# Antibody mutations at the surface of an HPt domain

Our target is an HPt domain-containing protein from Bacteriovoracales: MESFTVEIDIDLEDIVPGFLENRRNDIVDLESFYEKREYLELERIGHKVSGSSGGYGFHQLGKIAKAIELVAQEKKDDELSKLIDDFKSYVENVQVSFVKVG

Our starting antibody Fv, numbered sequentially along each chain: VH: EVQLVQSGAEVKKPGSSVKVSCKASGYTFRKYRISWVRQAPGQGLEWMGEILPLIDYTYYAQKFQGRVTITADESTSTAYMELSSLRSEDTAVYYCARSNGSDPYALAYWGQGTLVTVSS VL: NFMLTQPHSVSESPGKTVTISCTRSSGSYSSNKFQWYQQRPGSAPTTVIYRNDKRFSGVPDRFSGSIDSSSNSASLTISGLKTEDEADYYCQSYDRGFSPLVFGGGTKLTVL

Computed backbone of the complex, before any changes:
Amino acid sequence: MESFTVEIDIDLEDIVPGFLENRRNDIVDLESFYEKREYLELERIGHKVSGSSGGYGFHQLGKIAKAIELVAQEKKDDELSKLIDDFKSYVENVQVSFVKVG
Amino acid sequence: EVQLVQSGAEVKKPGSSVKVSCKASGYTFRKYRISWVRQAPGQGLEWMGEILPLIDYTYYAQKFQGRVTITADESTSTAYMELSSLRSEDTAVYYCARSNGSDPYALAYWGQGTLVTVSS
Amino acid sequence: NFMLTQPHSVSESPGKTVTISCTRSSGSYSSNKFQWYQQRPGSAPTTVIYRNDKRFSGVPDRFSGSIDSSSNSASLTISGLKTEDEADYYCQSYDRGFSPLVFGGGTKLTVL
Repeated sequence: MESFTVEIDIDLEDIVPGFLENRRNDIVDLESFYEKREYLELERIGHKVSGSSGGYGFHQLGKIAKAIELVAQEKKDDELSKLIDDFKSYVENVQVSFVKVG
Repeated sequence: EVQLVQSGAEVKKPGSSVKVSCKASGYTFRKYRISWVRQAPGQGLEWMGEILPLIDYTYYAQKFQGRVTITADESTSTAYMELSSLRSEDTAVYYCARSNGSDPYALAYWGQGTLVTVSS
Repeated sequence: NFMLTQPHSVSESPGKTVTISCTRSSGSYSSNKFQWYQQRPGSAPTTVIYRNDKRFSGVPDRFSGSIDSSSNSASLTISGLKTEDEADYYCQSYDRGFSPLVFGGGTKLTVL
């Protein structure tokens, strides 16, 4: 997967790296909970990330996380696996360009 | 029985847009991805993009980014692919295909195809 | 980014066995599975094999898929070849995650 760039308000420069580090930790948890079929934990992470990603400017990540939440409720294992792959790929390949908004 | 039925053939002029429909039946529409794949005359298969209708999650091949829009209408169980700024090399048969429930990286059920001819 | 390379054509007699290869230019097949599709002239593709070696529902057991790590390739094998097997065959693979589905160029199978 190729790297890609997201433009984010420079006012968020101090907090975006921590947000992304937490998402790297979430990859580990998502993979572990998937292997254990811990659907409520997958749903919790999906809900958490979907609710926060838009505020940081990571809109596509928020969609992936929302899909994880909803698909976990339906216990659709193969689609969950693909969405977790998508989450990991996004977090591992996103690059941030801080820009002045407005 | 899973079925994907596509709209009929179209003839278009360069610079215009085409919107192909794919009506699905026999399964829960929102739960499975639908891909669009095209095949130019005498050529192979080319993946264009996909949608997971559950939350309108789309992903497009880089070649088509900015020209393709894939949508889904859950109320009619219908997916759409719109391709804009048409050129003669966009002449192809366009297929919709539903993902395999056992592997979403695989395609399982295919529509009959829609021929789009782009000529001046 | 990777490519899938298939022979342009293969031929074999009825009743015999044919193997169609698909070579991946980069990346590991252990993480990234192969699929196979059949397309008869004038028809939409149909799914034959997914995840390297799983037959899709309704596919006869004379169709089988395999992988070879030493050559980074997948193979579709058709034993007991029948005239109705004459078609184009496409392999397909991916990189896991946020990536396109990639098709090989296709192989025309002729049953003589």

The structures and binding effects here are model predictions, so experiments might show something different.

## Around target E79, D85 and D86

We begin with heavy-chain R30Y, R33H and P104H, which together are predicted to be very harmful. In the baseline, two CDR-H1 arginines form salt bridges: R30 with target E74, and R33 with target E79 and D86. P104, in CDR-H3, rests against target D78, E79 and K82. The candidate has no reliable docked structure. Losing positive charge opposite an acidic surface is a plausible cause, though we cannot single out one mutation.

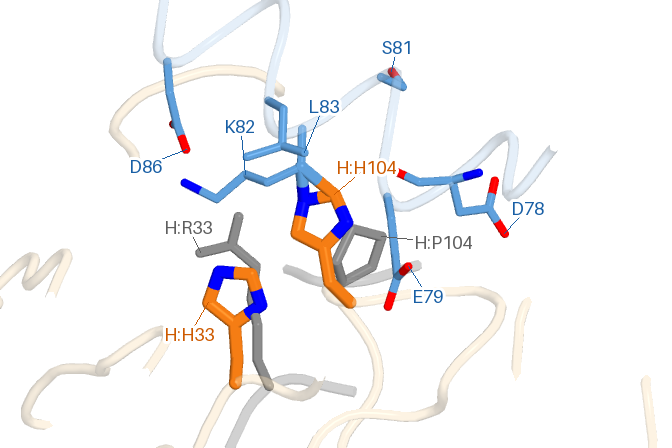
Heavy-chain P104H and R33H, with old side chains gray, new ones orange, and target residues including E79, K82 and D86 blue. Only one of the repeated predictions is pictured each time, with dashes for its possible hydrogen bonds; the discussion ignores those that don't recur across predictions.

Next, pair heavy-chain Y32F with light-chain R96Y, and predicted binding is greatly reduced. Y32 only grazes target K76, whereas R96, in CDR-L3, lies against target D85 and forms a salt bridge with it. Tyrosine cannot supply that charge, which may matter, but the new contacts are uncertain.

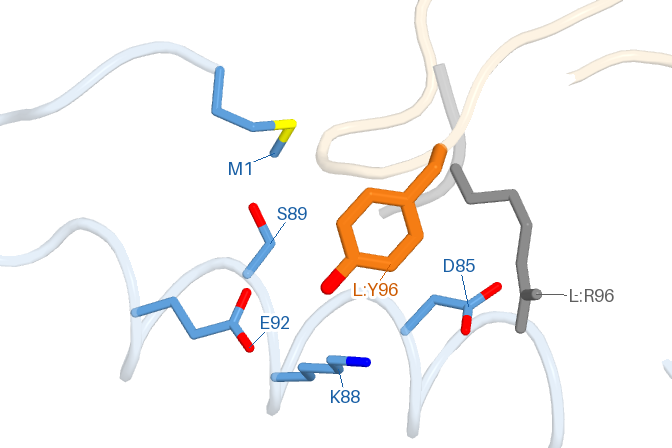
Light-chain R96Y near target D85, K88 and S89.

What about heavy-chain R33L alone? It is predicted to be very harmful. Arginine reaches both target E79 and D86 while lying against the like-charged K82. Leucine yields no dependable pose, suggesting that the two salt bridges outweigh that repulsion.

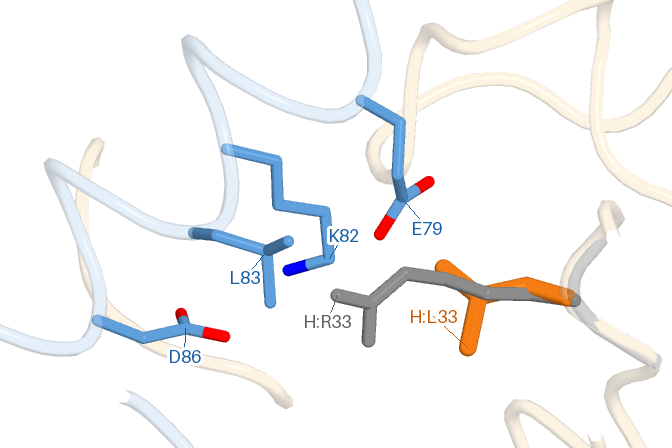
Heavy-chain R33L, laid onto the baseline pose, beside target E79, K82 and D86.

With heavy-chain L52I, in CDR-H2, predicted binding is sharply reduced. Leucine only brushes target A67 and E79, yet its isomer leaves the docking unresolved. The contacts do not explain this.

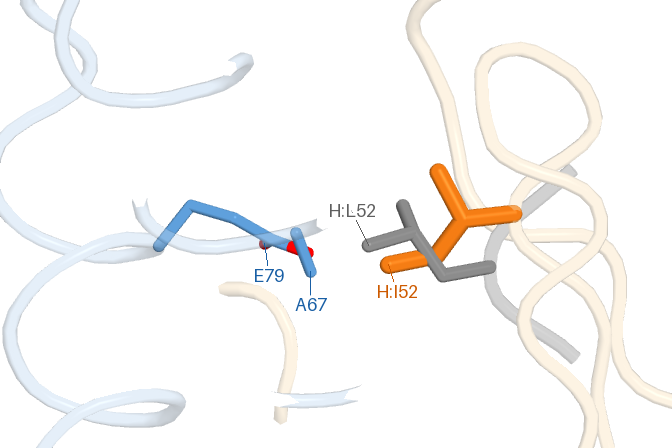
Heavy-chain L52I near target A67 and E79.

## The CDR3 loops and their neighbours

Now combine heavy-chain S102R with light-chain F98L. Predicted binding is greatly improved, and this becomes the baseline. Heavy-chain position 102 hardly meets target D78 with either side chain. Light-chain L98 keeps phenylalanine's contact with target M1 and its backbone hydrogen bond to S89, and adds packing against target D86, S89 and Y90. Leucine may fit better than a flat ring, though the two mutations are not tested separately.

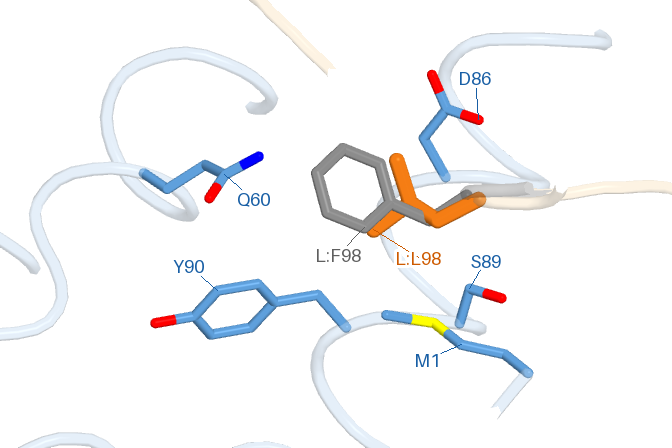
Light-chain F98L among target M1, D86, S89 and Y90.

Heavy-chain D56G and Y105D, together with light-chain R96S, are predicted to be very harmful. In the baseline, D56 makes a backbone hydrogen bond to target K63, Y105 leans on target K82 and hydrogen-bonds to D85, and R96 pairs with that same aspartate. We have no trustworthy new pose, but removing a positive charge and adding a negative one near D85 could be costly.

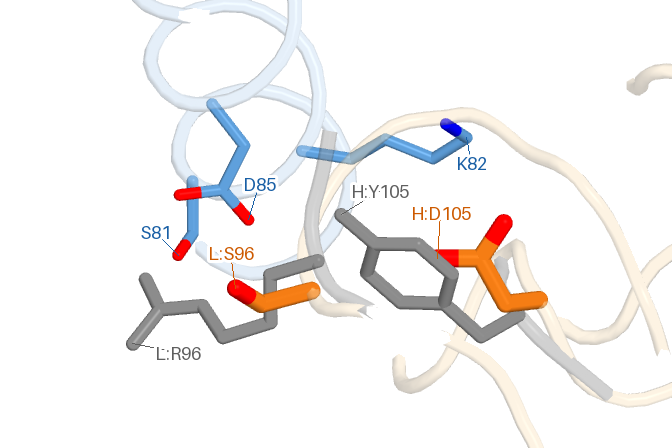
Light-chain R96S and heavy-chain Y105D, laid onto the baseline pose, near target K82 and D85.

For light-chain L98H, predicted binding is greatly reduced. Leucine's packing gives way to an uncertain arrangement. A polar ring may be a poor partner for target M1 and Y90.

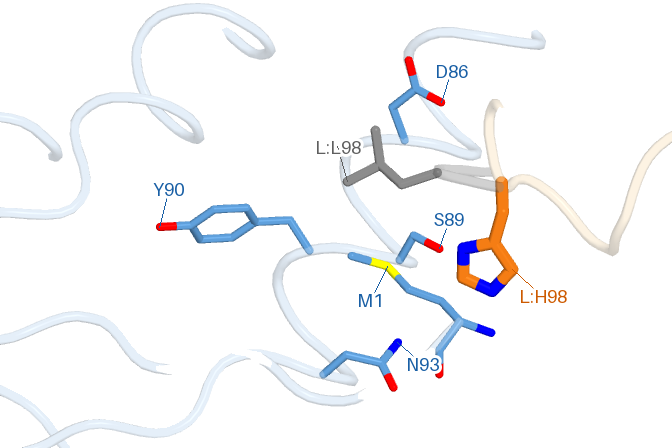
Light-chain L98H, overlaid on the baseline pose, near target M1, S89 and Y90.

The next candidate, heavy-chain Y105F with light-chain G97V, is predicted to be very harmful. Phenylalanine lacks the hydroxyl that bonds to target D85. G97 makes a backbone hydrogen bond to target K82, and valine might crowd or reshape its loop. Without a reliable pose, either explanation remains possible.

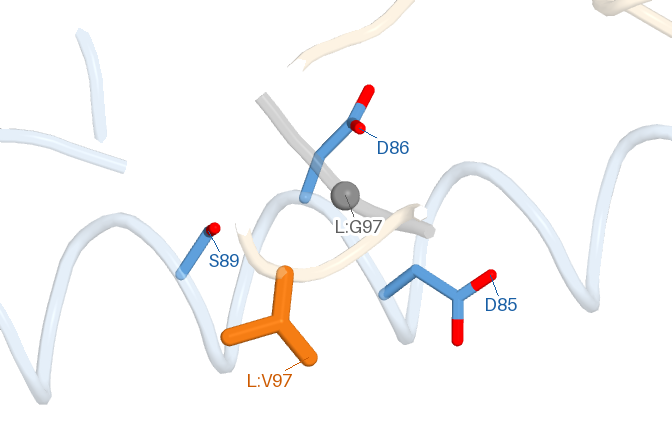
Light-chain G97V, overlaid on the baseline pose, beside target D85, D86 and S89.

Take heavy-chain R33D with light-chain R51H and L98N: predicted binding is severely reduced. Aspartate would face the two target acids that R33 bridges. Histidine would probably weaken the salt bridge from R51, in CDR-L2, to target D78, and asparagine makes a hydrophobic contact polar. All three are suspects, as the complex cannot be placed confidently.

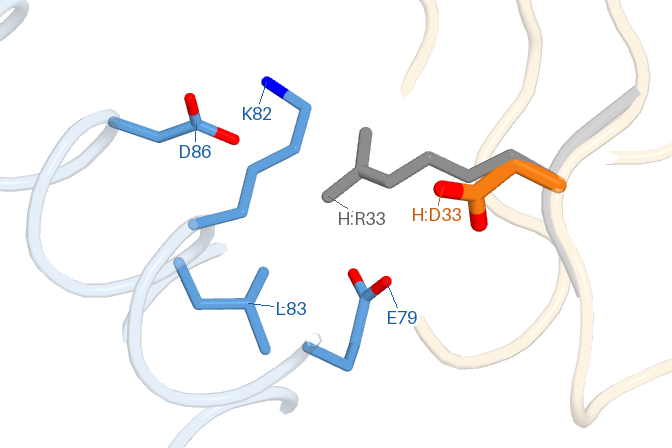
Heavy-chain R33D, laid onto the baseline pose, facing target E79 and D86.

On its own, light-chain L98T is predicted to be very harmful. No clear pose emerges. Threonine is shorter and more polar than leucine, and probably cannot cover the same surface across target M1, D86, S89 and Y90.

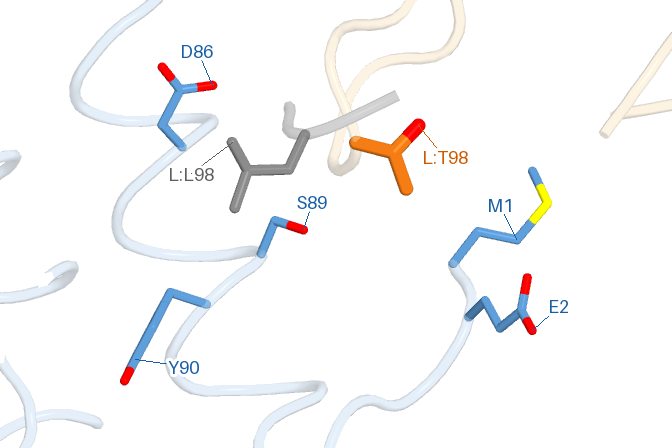
Light-chain L98T near target M1, D86, S89 and Y90.

When heavy-chain R33L accompanies light-chain L98F, predicted binding is greatly reduced. This removes the arginine bridging target E79 and D86 and restores the ring that packed less widely, leaving the docking uncertain. R33L was already very harmful in the starting design's predictions, so it may suffice here.

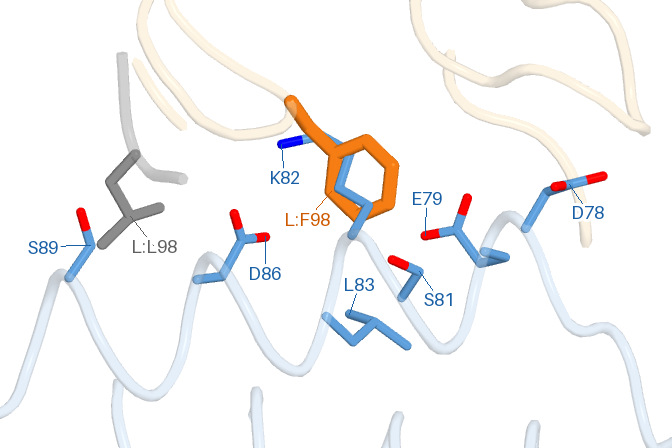
Light-chain L98F, laid onto the baseline pose, with target K82, D86 and S89.

## CDR-H2 and the charged contacts

Heavy-chain Y57L is predicted to be very helpful, and we carry it forward. In CDR-H2, tyrosine touches target Q60, I64 and D86 and hydrogen-bonds to D86. Leucine keeps only the Q60 and I64 contacts. That hydrogen bond therefore looks dispensable. A compact aliphatic side chain may suit I64 better, although the contacts alone do not explain so large a gain.

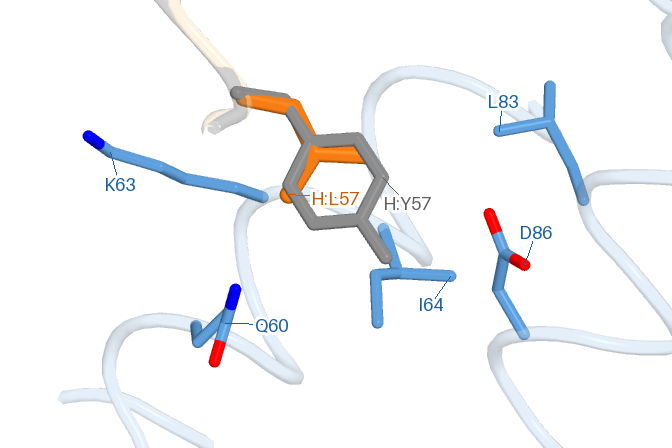
Heavy-chain Y57L beside target Q60, I64 and D86.

With light-chain R96S alone, predicted binding is greatly reduced. Serine still touches target D85, but the salt bridge is gone and the antibody shifts. Heavy-chain R33 loses its packing against target K82 and its bridge to D86, while heavy-chain I55 leaves target K63. We can infer that R96 helps hold the wider interface in register.

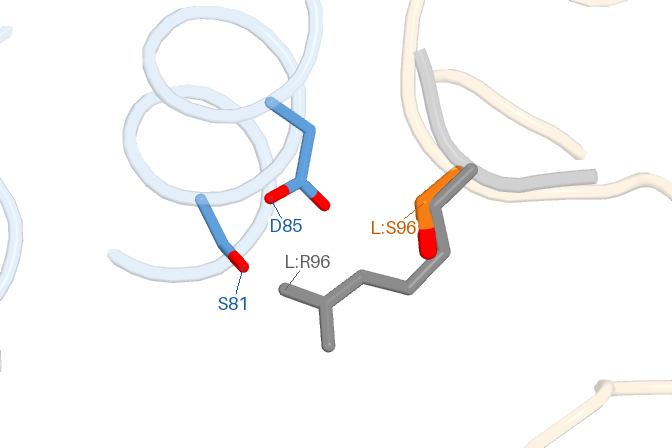
Light-chain R96S near target S81 and D85.

Now consider heavy-chain K31S, I55V and R102S. Predicted binding is improved, and all three enter the baseline. Position 31 gives up a salt bridge to target E74 and merely skims K76. V55 keeps isoleucine's packing against target K63, K66 and A67, and position 102 remains marginal.

Elsewhere, heavy-chain Y59 gains packing and a hydrogen bond with target D86, and light-chain R51 gains a salt bridge to target D78. Light-chain G97 and L98 lose their backbone hydrogen bonds to target K82 and S89 respectively, and L98 leaves D86. The benefit may come from this rearrangement, but we cannot assign it to one mutation.

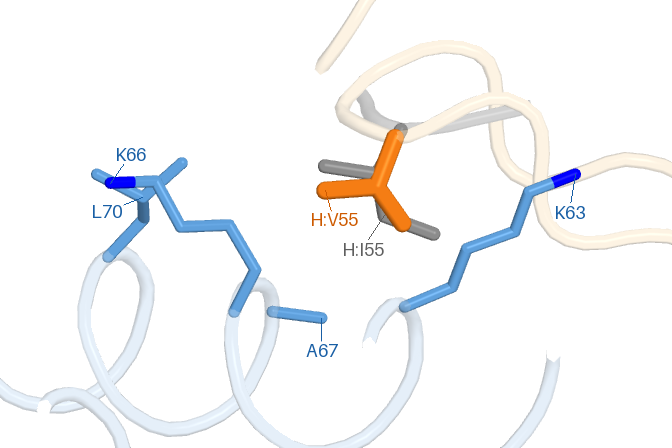
Heavy-chain I55V against target K63, K66 and A67.

Heavy-chain R33D with D56W is predicted to be very harmful. The charge reversal would put an acid opposite target E79 and D86, while bulky tryptophan might disturb the backbone hydrogen bond to target K63. The candidate gives no dependable structure to check either idea.

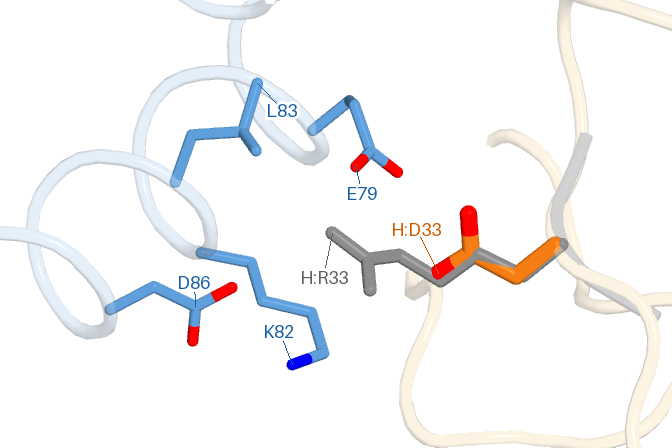
Heavy-chain R33D, overlaid on the baseline pose, near target E79, K82 and D86.

## The whole interface

Our best design carries heavy-chain K31S, I55V and Y57L and light-chain F98L, with heavy-chain position 102 back at serine. Its interface is confidently modelled, and predicted binding is greatly improved over the start.

Its sequence: VH: EVQLVQSGAEVKKPGSSVKVSCKASGYTFRSYRISWVRQAPGQGLEWMGEILPLVDLTYYAQKFQGRVTITADESTSTAYMELSSLRSEDTAVYYCARSNGSDPYALAYWGQGTLVTVSS VL: NFMLTQPHSVSESPGKTVTISCTRSSGSYSSNKFQWYQQRPGSAPTTVIYRNDKRFSGVPDRFSGSIDSSSNSASLTISGLKTEDEADYYCQSYDRGLSPLVFGGGTKLTVL

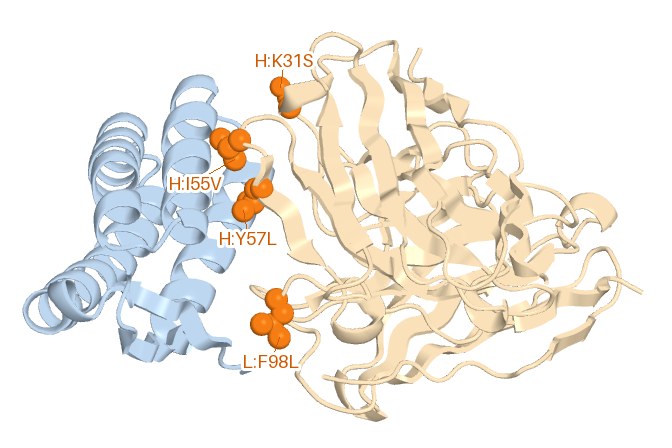
The final complex, with the target pale blue, the antibody pale orange, and side chains that differ from the start as orange spheres.

So what does this target want? The predictions favor arginines facing its acids: heavy-chain R33 at target E79 and D86, light-chain R96 at target D85 and, on weaker evidence, light-chain R51 at target D78. Around them, they favor aliphatic packing, with leucine at heavy-chain 57 and light-chain 98, and leucine over isoleucine at heavy-chain 52. Heavy-chain P104 and Y105 and light-chain G97 also seem worth keeping, though they change only in combinations.

The predictions argue against removing the charge at heavy-chain 33 or light-chain 96, and against polar side chains at light-chain 98.